The target was a carboxymuconolactone decarboxylase family protein from Archaea.

Target sequence: MRDAACGGVPFRHPERMGKTNYHHSDTPSMVGAEEMRQEIERRLHKQEGFYGFQPFLAQFLSEYPDLFLPYTELSGRLLLEPRHLSLKEMELASVAASAALGSEHCLNVHIPQARKVGASKEEIVEAVMVGCLMAMTKGQSIAFRKLSELE

Starting minibinder sequence: GYTEEDIDEFSAMINQLASESAALREKAEAAVKKDPGDKEAAAAAEEMRKIGERLSAIYPELNRIKYEGIDEEGEKKLAEIEGILEEIAEILQ

Predicted starting complex, target first:
Amino acid sequence: MRDAACGGVPFRHPERMGKTNYHHSDTPSMVGAEEMRQEIERRLHKQEGFYGFQPFLAQFLSEYPDLFLPYTELSGRLLLEPRHLSLKEMELASVAASAALGSEHCLNVHIPQARKVGASKEEIVEAVMVGCLMAMTKGQSIAFRKLSELE
Amino acid sequence: GYTEEDIDEFSAMINQLASESAALREKAEAAVKKDPGDKEAAAAAEEMRKIGERLSAIYPELNRIKYEGIDEEGEKKLAEIEGILEEIAEILQ
């Protein structure tokens, strides 16, 4: 009988008083809580080593471990430890996406990173142009489908 | 044989060497900006760009070996990568 697995047994939630907003100095803490804090610091340090500075979003989310850990697991696996794209390919993809979104902050991060890993000016220009083209075609596709519906 | 710590050290070394080649590339590019006819500076900039490109191409292989585990083929690949990193380190001296 597998009803316990089927019931979607909720995993334990952090206690209300266990939030990172409460200071832990006089609150009983488990060895696991200290290990958690050390892991968060390790991931922040790894990012800082990779980029040469501490990204704001990761630092902010570090106060919310239950969001920080899965978030940095994904972003770290993808951006810091790609397994298929080279670092150059990954940074150019990030430049294209940042350009499409119009994100000045992400462009300030990823253009220098792309250069660091050997991207040429011409390659960066093409990545930016691809991102902007995709953004433009999104609006065109939506608008022209609406126009076509009148026919 | 190689360990996971060795892979992490190679990854850190790649990041350091990429930073060093990028700094040298930036210096060479600044020289070209001041004198666009300076062919030696332009060649130096392109050489440093290519080093960054070599380093970036090696990186995912390290990550795959770390994820999949170090078997006999992984040991051979890590030895090749170590040699490449040593070569680049000497070039950048």
């Amino acid at each position: 009988m597998r009803d316990a697995a089927c019931g979607g047994v909720p995993f334990r939630h952090p206690e209300r008083m266990g939030k990172t907003n409460y200071h832990h100095s006089d609150t009983p803490s488990m060895v696991g809580a200290e290990e958690m804090r050390q892991e968060i610091e390790r991931r922040l340090h790894k990012q800082e080593g990779f980029y040469g500075f501490q990204p704001f979003l990761a630092q902010f989310l570090s106060e919310y471990p239950d969001l920080f850990l899965p978030y940095t697991e994904l972003s770290g696996r993808l951006l810091l430890e790609p397994r298929h794209l080279s670092l150059k390919e990954m940074e150019l993809a990030s430049v294209a996406a940042s350009a499409a979104l119009g994100s000045e902050h992400c462009l300030n991060v990823h253009i220098p990173q792309a250069r660091k890993v050997g991207a040429s000016k011409e390659e960066i220009v093409e990545a930016v142009m691809v991102g902007c083209l995709m953004a433009m075609t999104k609006g065109q596709s939506i608008a022209f489908r609406k126009l076509s519906e009148l026919e | 044989g190689y360990t996971e710590e060795d892979i992490d050290e190679f990854s850190a070394m790649i990041n350091q060497l990429a930073s060093e080649s990028a700094a040298l590339r930036e210096k060479a590019e600044a020289a070209v900006k001041k004198d666009p006819g300076d062919k030696e500076a332009a060649a130096a900039a392109e050489e440093m760009r290519k080093i960054g490109e070599r380093l970036s191409a090696i990186y995912p292989e390290l990550n795959r070996i770390k994820y999949e585990g170090i078997d006999e083929e992984g040991e051979k690949k890590l030895a090749e990568i170590e040699g490449i990193l040593e070569e680049i380190a000497e070039i950048l001296q």

Every structure and outcome here was computed by a predictive model, and none was measured in an experiment.

The first trial was E29A/S56R. On binder helix 1, Glu29 formed a salt bridge with target Arg115. On helix 2, Ser56 made a backbone-to-backbone hydrogen bond with target Leu87 and lay against Leu87, Lys88 and Val117. The variant was predicted to perform far worse than the starting design, which remained the reference, meaning the best design so far. No reliable complex emerged. Arginine may have been too large for that snug site, although removing the salt bridge could also have mattered.

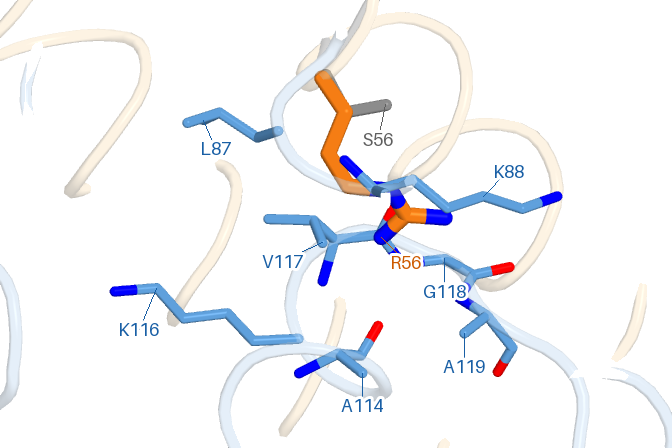
S56R overlaid on the earlier pose, with the old side chain gray, the new one orange, and target residues including Leu87, Lys88 and Val117 blue. Only one of the repeated predictions is pictured each time, with dashes for its possible hydrogen bonds; only those that persist from model to model count as bonds in the text.

The second trial was R25A/Y67F. Binder Arg25 hydrogen-bonded to the backbones of target Arg115 and Ala119, while binder Tyr67 rested on target Arg83. With these substitutions, predicted binding weakened. Phe67 still met Arg83, but Ala25 made no lasting contact, and binder Arg49 lost its hold on target Gly118. The missing backbone hydrogen bonds were the likelier cause.

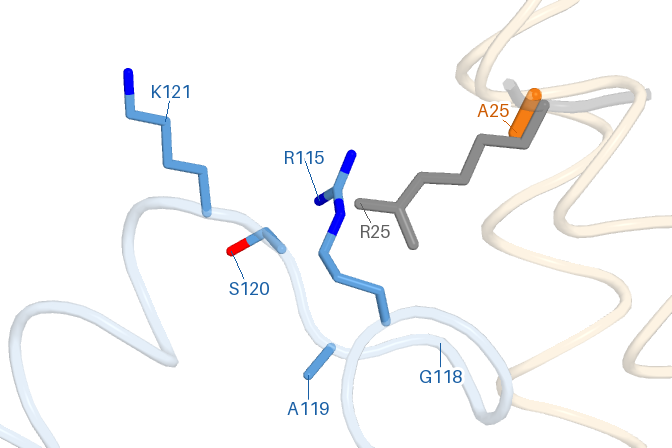
R25A beside target Arg115, Gly118 and Ala119.

The third trial, S11K, changed a helix 1 serine that had no stable contact with the target. The modelled interaction was stronger than that of the reference, and the substitution was kept. Lys11 formed a salt bridge with target Glu81, suggesting that a long, positive side chain could reach a charge that serine had left unused.

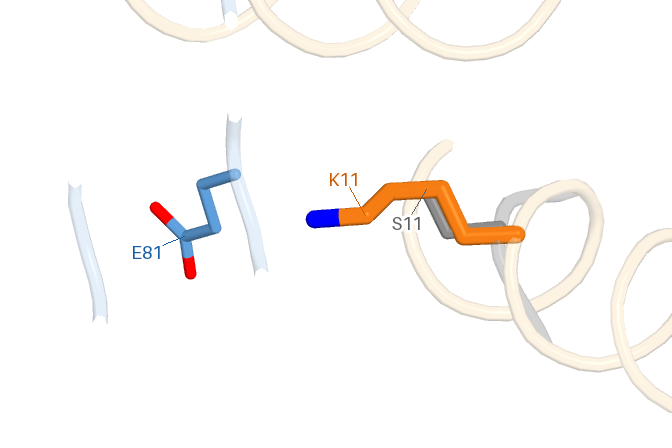
S11K beside target Glu81.

The fourth trial was P60D. Binder Pro60, in helix 2, sat against the target loop from Arg83 to Ser86. The variant performed far worse than the reference in the prediction and could not be placed with confidence. A carboxylate pressed against this loop probably gave up water without finding adequate partners.

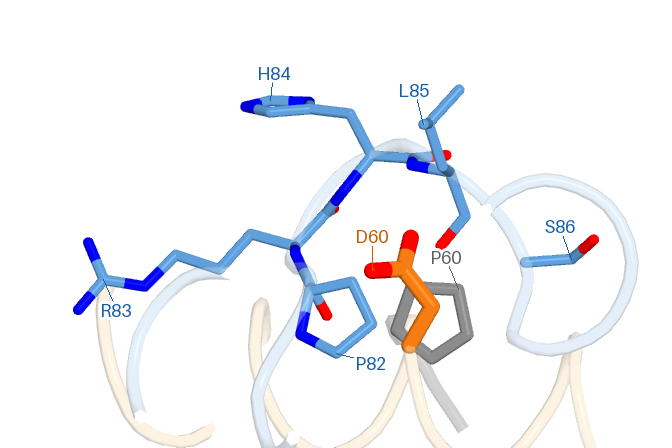
P60D overlaid on the earlier pose, beside target Pro82 through Ser86.

The fifth trial was S19N/G52A. Binder Ser19 hydrogen-bonded to target Lys116, and Gly52, on binder helix 2, only grazed target Lys116, Val117 and Gly118. Predicted binding improved, and both substitutions entered the reference. Asn19 preserved the hydrogen bond, while Ala52 settled against Val117. The added methyl group plausibly filled a small gap and steadied the helix, though its effect was not separated from that of Asn19.

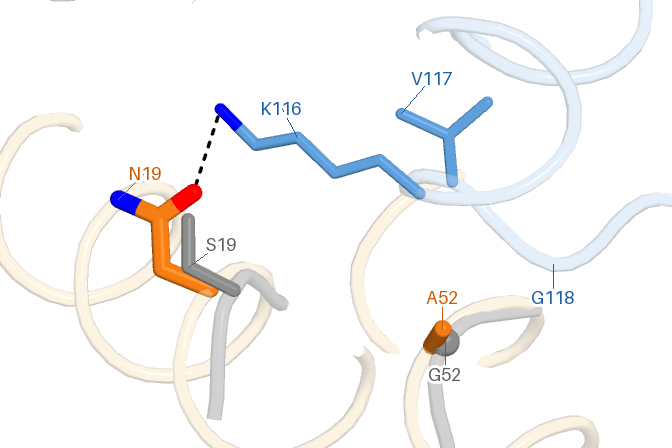
S19N/G52A beside target Lys116, Val117 and Gly118.

The sixth trial was A18G/A52L. Binder Ala18 lightly touched target Lys116, and binder Ala52 contacted target Val117. The computed interaction was far weaker than that of the reference. Gly18 made no persistent contact, Leu52 lay on Lys116 and Gly118 instead of Val117, and binder Asn19 and Ala22 both lost Lys116. Leucine may have wedged the surfaces apart, while glycine may have loosened helix 1.

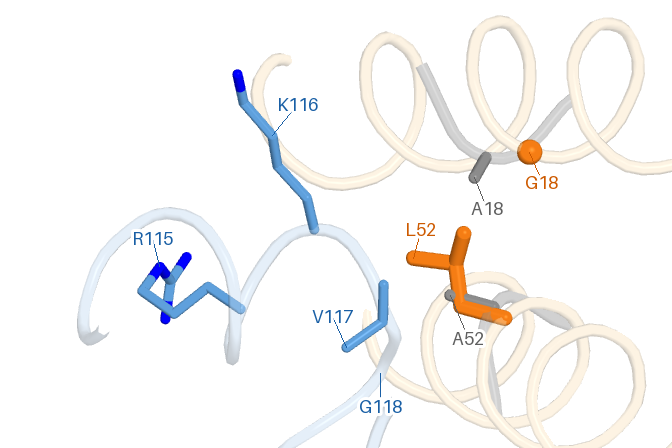
A18G/A52L beside target Arg115 through Gly118.

The seventh trial was A52F/A57S. Both alanines lay on binder helix 2, Ala52 against target Val117 and Ala57 just brushing target Ser86. The variant was predicted to perform far worse than the reference. There was no trustworthy arrangement to inspect, but crowding by the phenylalanine ring would agree with the leucine result. A contribution from Ser57 could not be excluded.

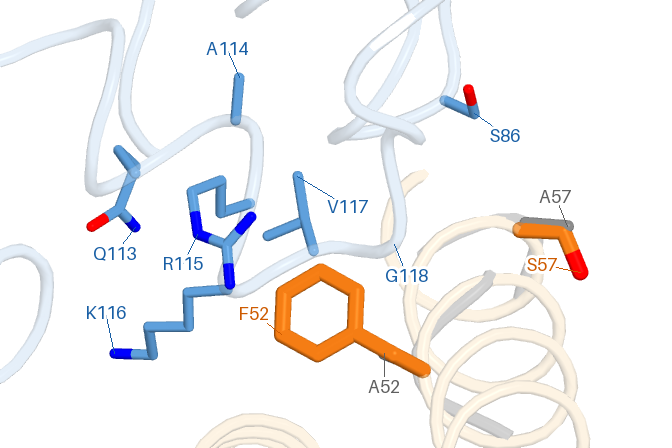
A52F/A57S overlaid on the earlier pose, near target Ser86, Lys116 and Val117.

The eighth trial was R25E/P60T. It replaced the binder arginine that bonded to the backbones of target Arg115 and Ala119, and the proline that faced target Arg83 through Ser86. Predicted binding weakened greatly, and the binder's placement became uncertain. Glutamate cannot donate the hydrogen bonds that arginine does, which offered one explanation, but this trial alone could not divide the blame.

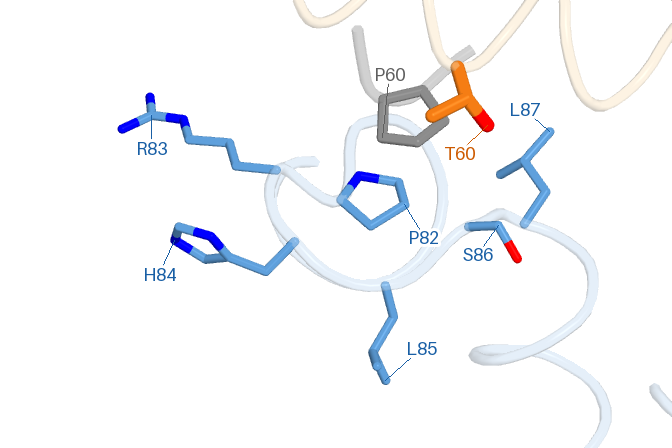
P60T beside target Pro82 through Leu87.

The ninth trial was A18I/P60T, pairing the same substitution opposite the loop with one at binder Ala18, which scarcely reached target Lys116. The modelled interaction was stronger, and this variant became the reference. Ile18 pressed against Lys116. Thr60 retained the loop contacts and added a hydrogen bond to the backbone of target Leu85, although some packing by binder Ser56, Tyr59 and Arg64 was lost. Either new residue could have supplied the gain. That threonine was acceptable here pointed toward Glu25 as the main problem in the previous trial.

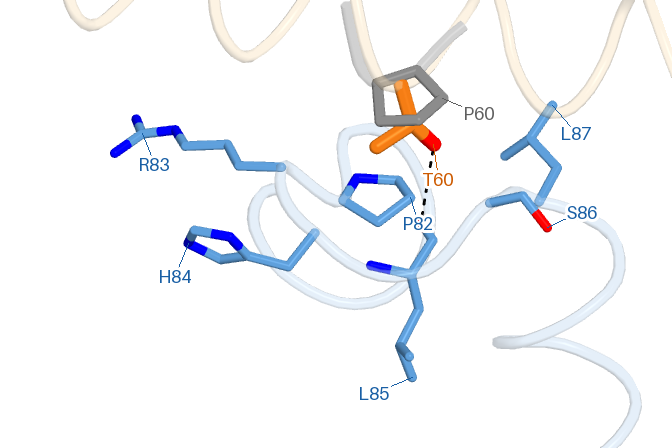
P60T with target Arg83, His84, Leu85 and Ser86.

The tenth trial was A52E/S56L. Binder Ala52 touched target Val117, and binder Ser56 lay backbone to backbone with target Leu87. The variant was predicted to perform far worse than the reference, with no dependable model of the complex. Both substitutions put larger side chains where helix 2 approached the target closely, so crowding was a reasonable inference, perhaps compounded by burial of the glutamate's charge.

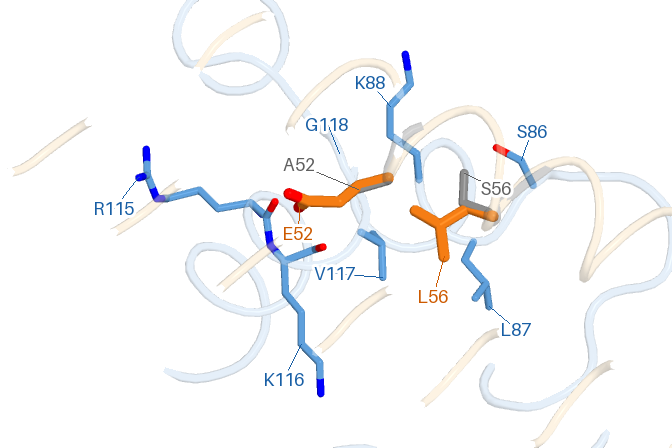
A52E/S56L overlaid on the earlier pose, near target Leu87, Lys88 and Val117.

The eleventh trial was R25E/E53D. Binder Arg25 made its backbone hydrogen bonds close to the like charge of target Arg115. Binder Glu53 paired with target Lys88 but also lay near target Glu123. With these substitutions, computed binding weakened. Yet Glu25 formed a salt bridge with Arg115, Asp53 kept the one with Lys88, and binder Arg49 gained one with Glu123. Better charge pairing apparently failed to repay the loss of arginine's backbone bonds, although shortening residue 53 may also have had a cost.

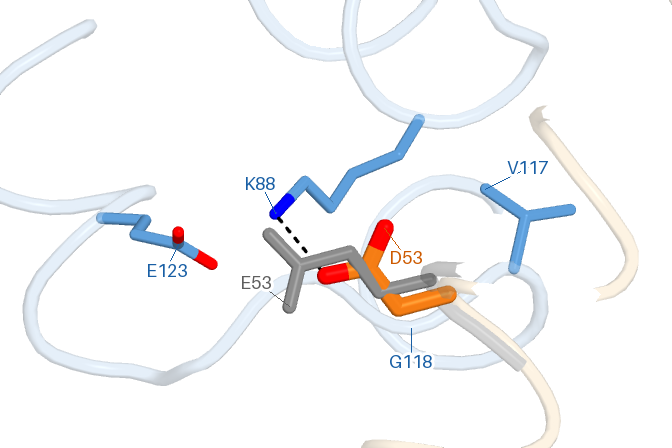
E53D beside target Lys88 and Glu123.

The twelfth trial was N15L/Y59F. Binder Asn15 had initially hydrogen-bonded to target Gly49 and Lys116, but had no consistent partner in the current reference. Binder Tyr59 bonded to the backbone of target Leu80 and leaned on Leu87. The predicted interaction was stronger, and both substitutions were carried forward. Leu15 packed against target Phe50, Phe59 stayed on Leu87, and binder Ile18 gained contact with target Val117. Added hydrophobic packing probably outweighed any cost of removing the tyrosine hydroxyl, though neither substitution was tested alone.

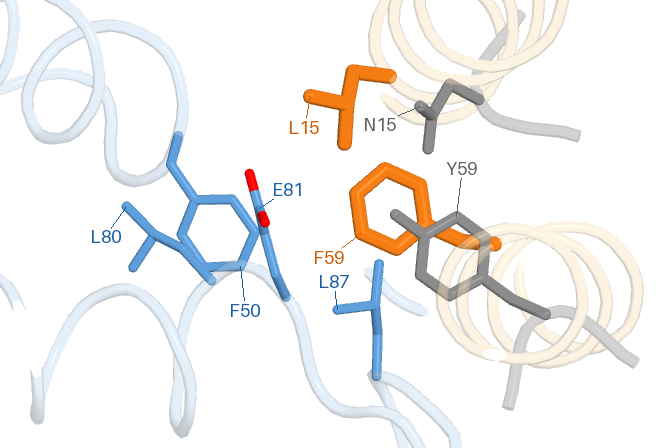
N15L/Y59F beside target Phe50, Leu80 and Leu87.

The thirteenth trial was E9W/T60D. Binder Glu9 had no regular target contact, whereas binder Thr60 lay along the target loop and bonded to its Leu85 backbone. The variant performed far worse than the reference in the prediction. The binder shifted, and Trp9 found no partner. Asp60 touched target Ser86 and bonded to the Leu87 backbone, but left Arg83 through Leu85. Together with P60D, this suggested that the loop accommodated aspartate poorly.

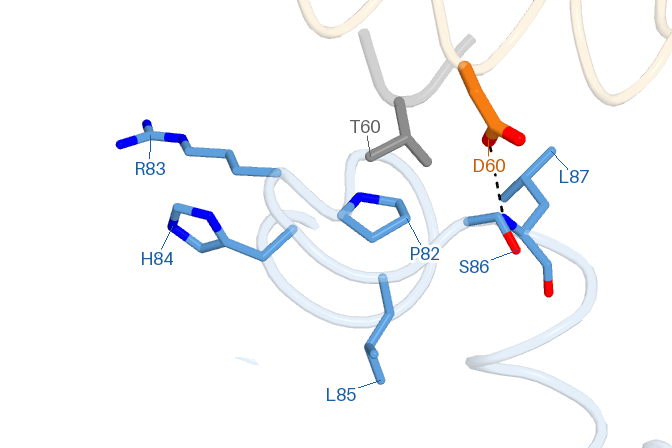
T60D beside target Pro82 through Leu87.

The fourteenth trial was R49A. On binder helix 2, Arg49 hydrogen-bonded to the backbone of target Gly118 and stretched across Gly118, Ala119 and Ser120, near the positive Lys88. Predicted binding weakened. Ala49 only skimmed Gly118, and binder Ile18 lost contact with target Val117. This single substitution indicated that the arginine's packing and hydrogen bond were worth more than any relief from charge repulsion.

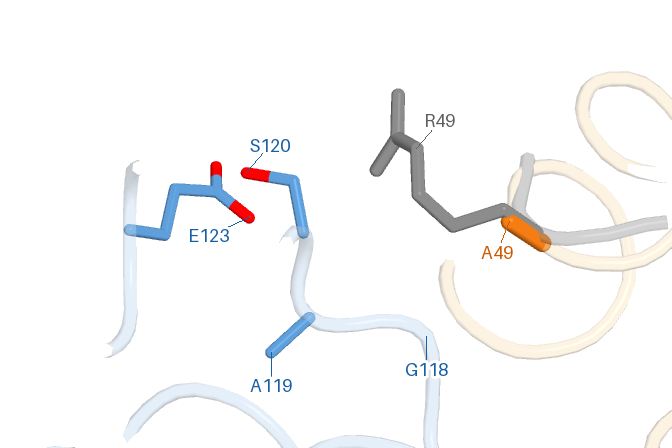
R49A beside target Gly118, Ala119 and Ser120.

The fifteenth trial was D6E/R64W. Binder Asp6 made no sustained contact, and binder Arg64 bonded to the backbone of target Arg83. The modelled interaction roughly matched that of the reference, so neither substitution was kept. Glu6 remained unengaged, while Trp64 rested on target His84. New packing may simply have offset the lost hydrogen bond.

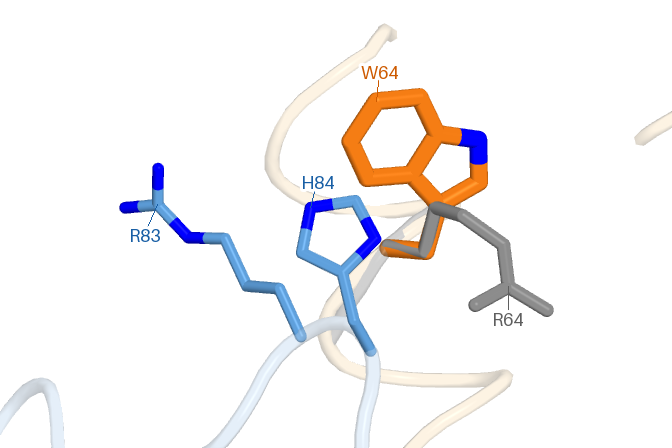
R64W beside target Arg83 and His84.

The sixteenth trial was L15V/R25G. Binder Leu15 contacted target Phe50, and binder Arg25 held the backbones of target Arg115 and Ala119. The variant was predicted to perform worse than the reference. Val15 lost Phe50 and merely brushed target Gly49, Gly25 had no stable contact, and binder Ile18 parted from target Val117. Both replacements seemed too short to do their predecessors' work.

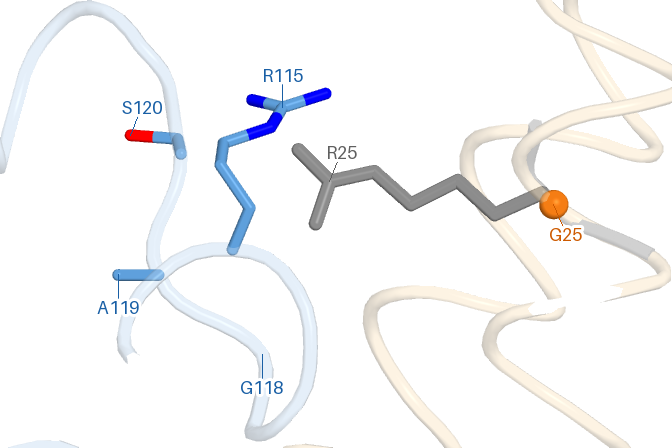
R25G beside target Arg115, Gly118 and Ala119.

The best design overall came from the twelfth trial and carried S11K/N15L/A18I/S19N/G52A/Y59F/P60T. It was predicted to perform far better than the starting design, and its interface was modelled with confidence.

Final sequence: GYTEEDIDEFKAMILQLINESAALREKAEAAVKKDPGDKEAAAAAEEMRKIAERLSAIFTELNRIKYEGIDEEGEKKLAEIEGILEEIAEILQ

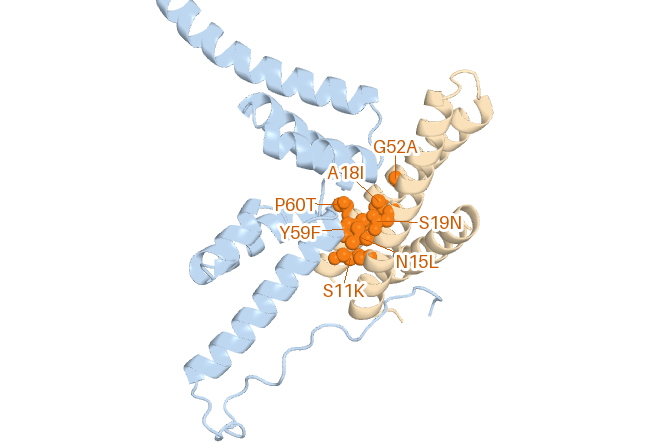
The whole final complex, with the target pale blue, the binder pale orange, and side chains that differ from the start as orange spheres.

On binder helix 1, the predictions favored side chains with reach: lysine at 11 for target Glu81, leucine at 15 for target Phe50, and isoleucine at 18 for target Lys116 and Val117. They also favored arginine at binder positions 25 and 49, which hydrogen-bonded to the target backbone at Arg115, Gly118 and Ala119 despite positive charges nearby. Binder Asn19 and Ala22 met target Lys116, and binder Glu29 paired with target Arg115, though their individual worth was not established.

Along the middle of binder helix 2, the predictions favored small, uncharged residues: alanine at 52 against target Val117, serine at 56 against target Leu87, and threonine at 60 bonding to the target Leu85 backbone. Around them, binder Glu53 paired with target Lys88, an aromatic ring at binder position 59 covered target Leu87, and binder Asn63, Arg64 and Tyr67 lined the target loop around Arg83, with position 64 tolerating tryptophan.

The predictions argued most directly against aspartate at binder position 60 and against trimming Arg49 to alanine, since each was tested alone. Paired substitutions further warned against bulky residues at 52 and 56, against shrinking 15 or 18, and against giving up Arg25, even in exchange for a salt bridge.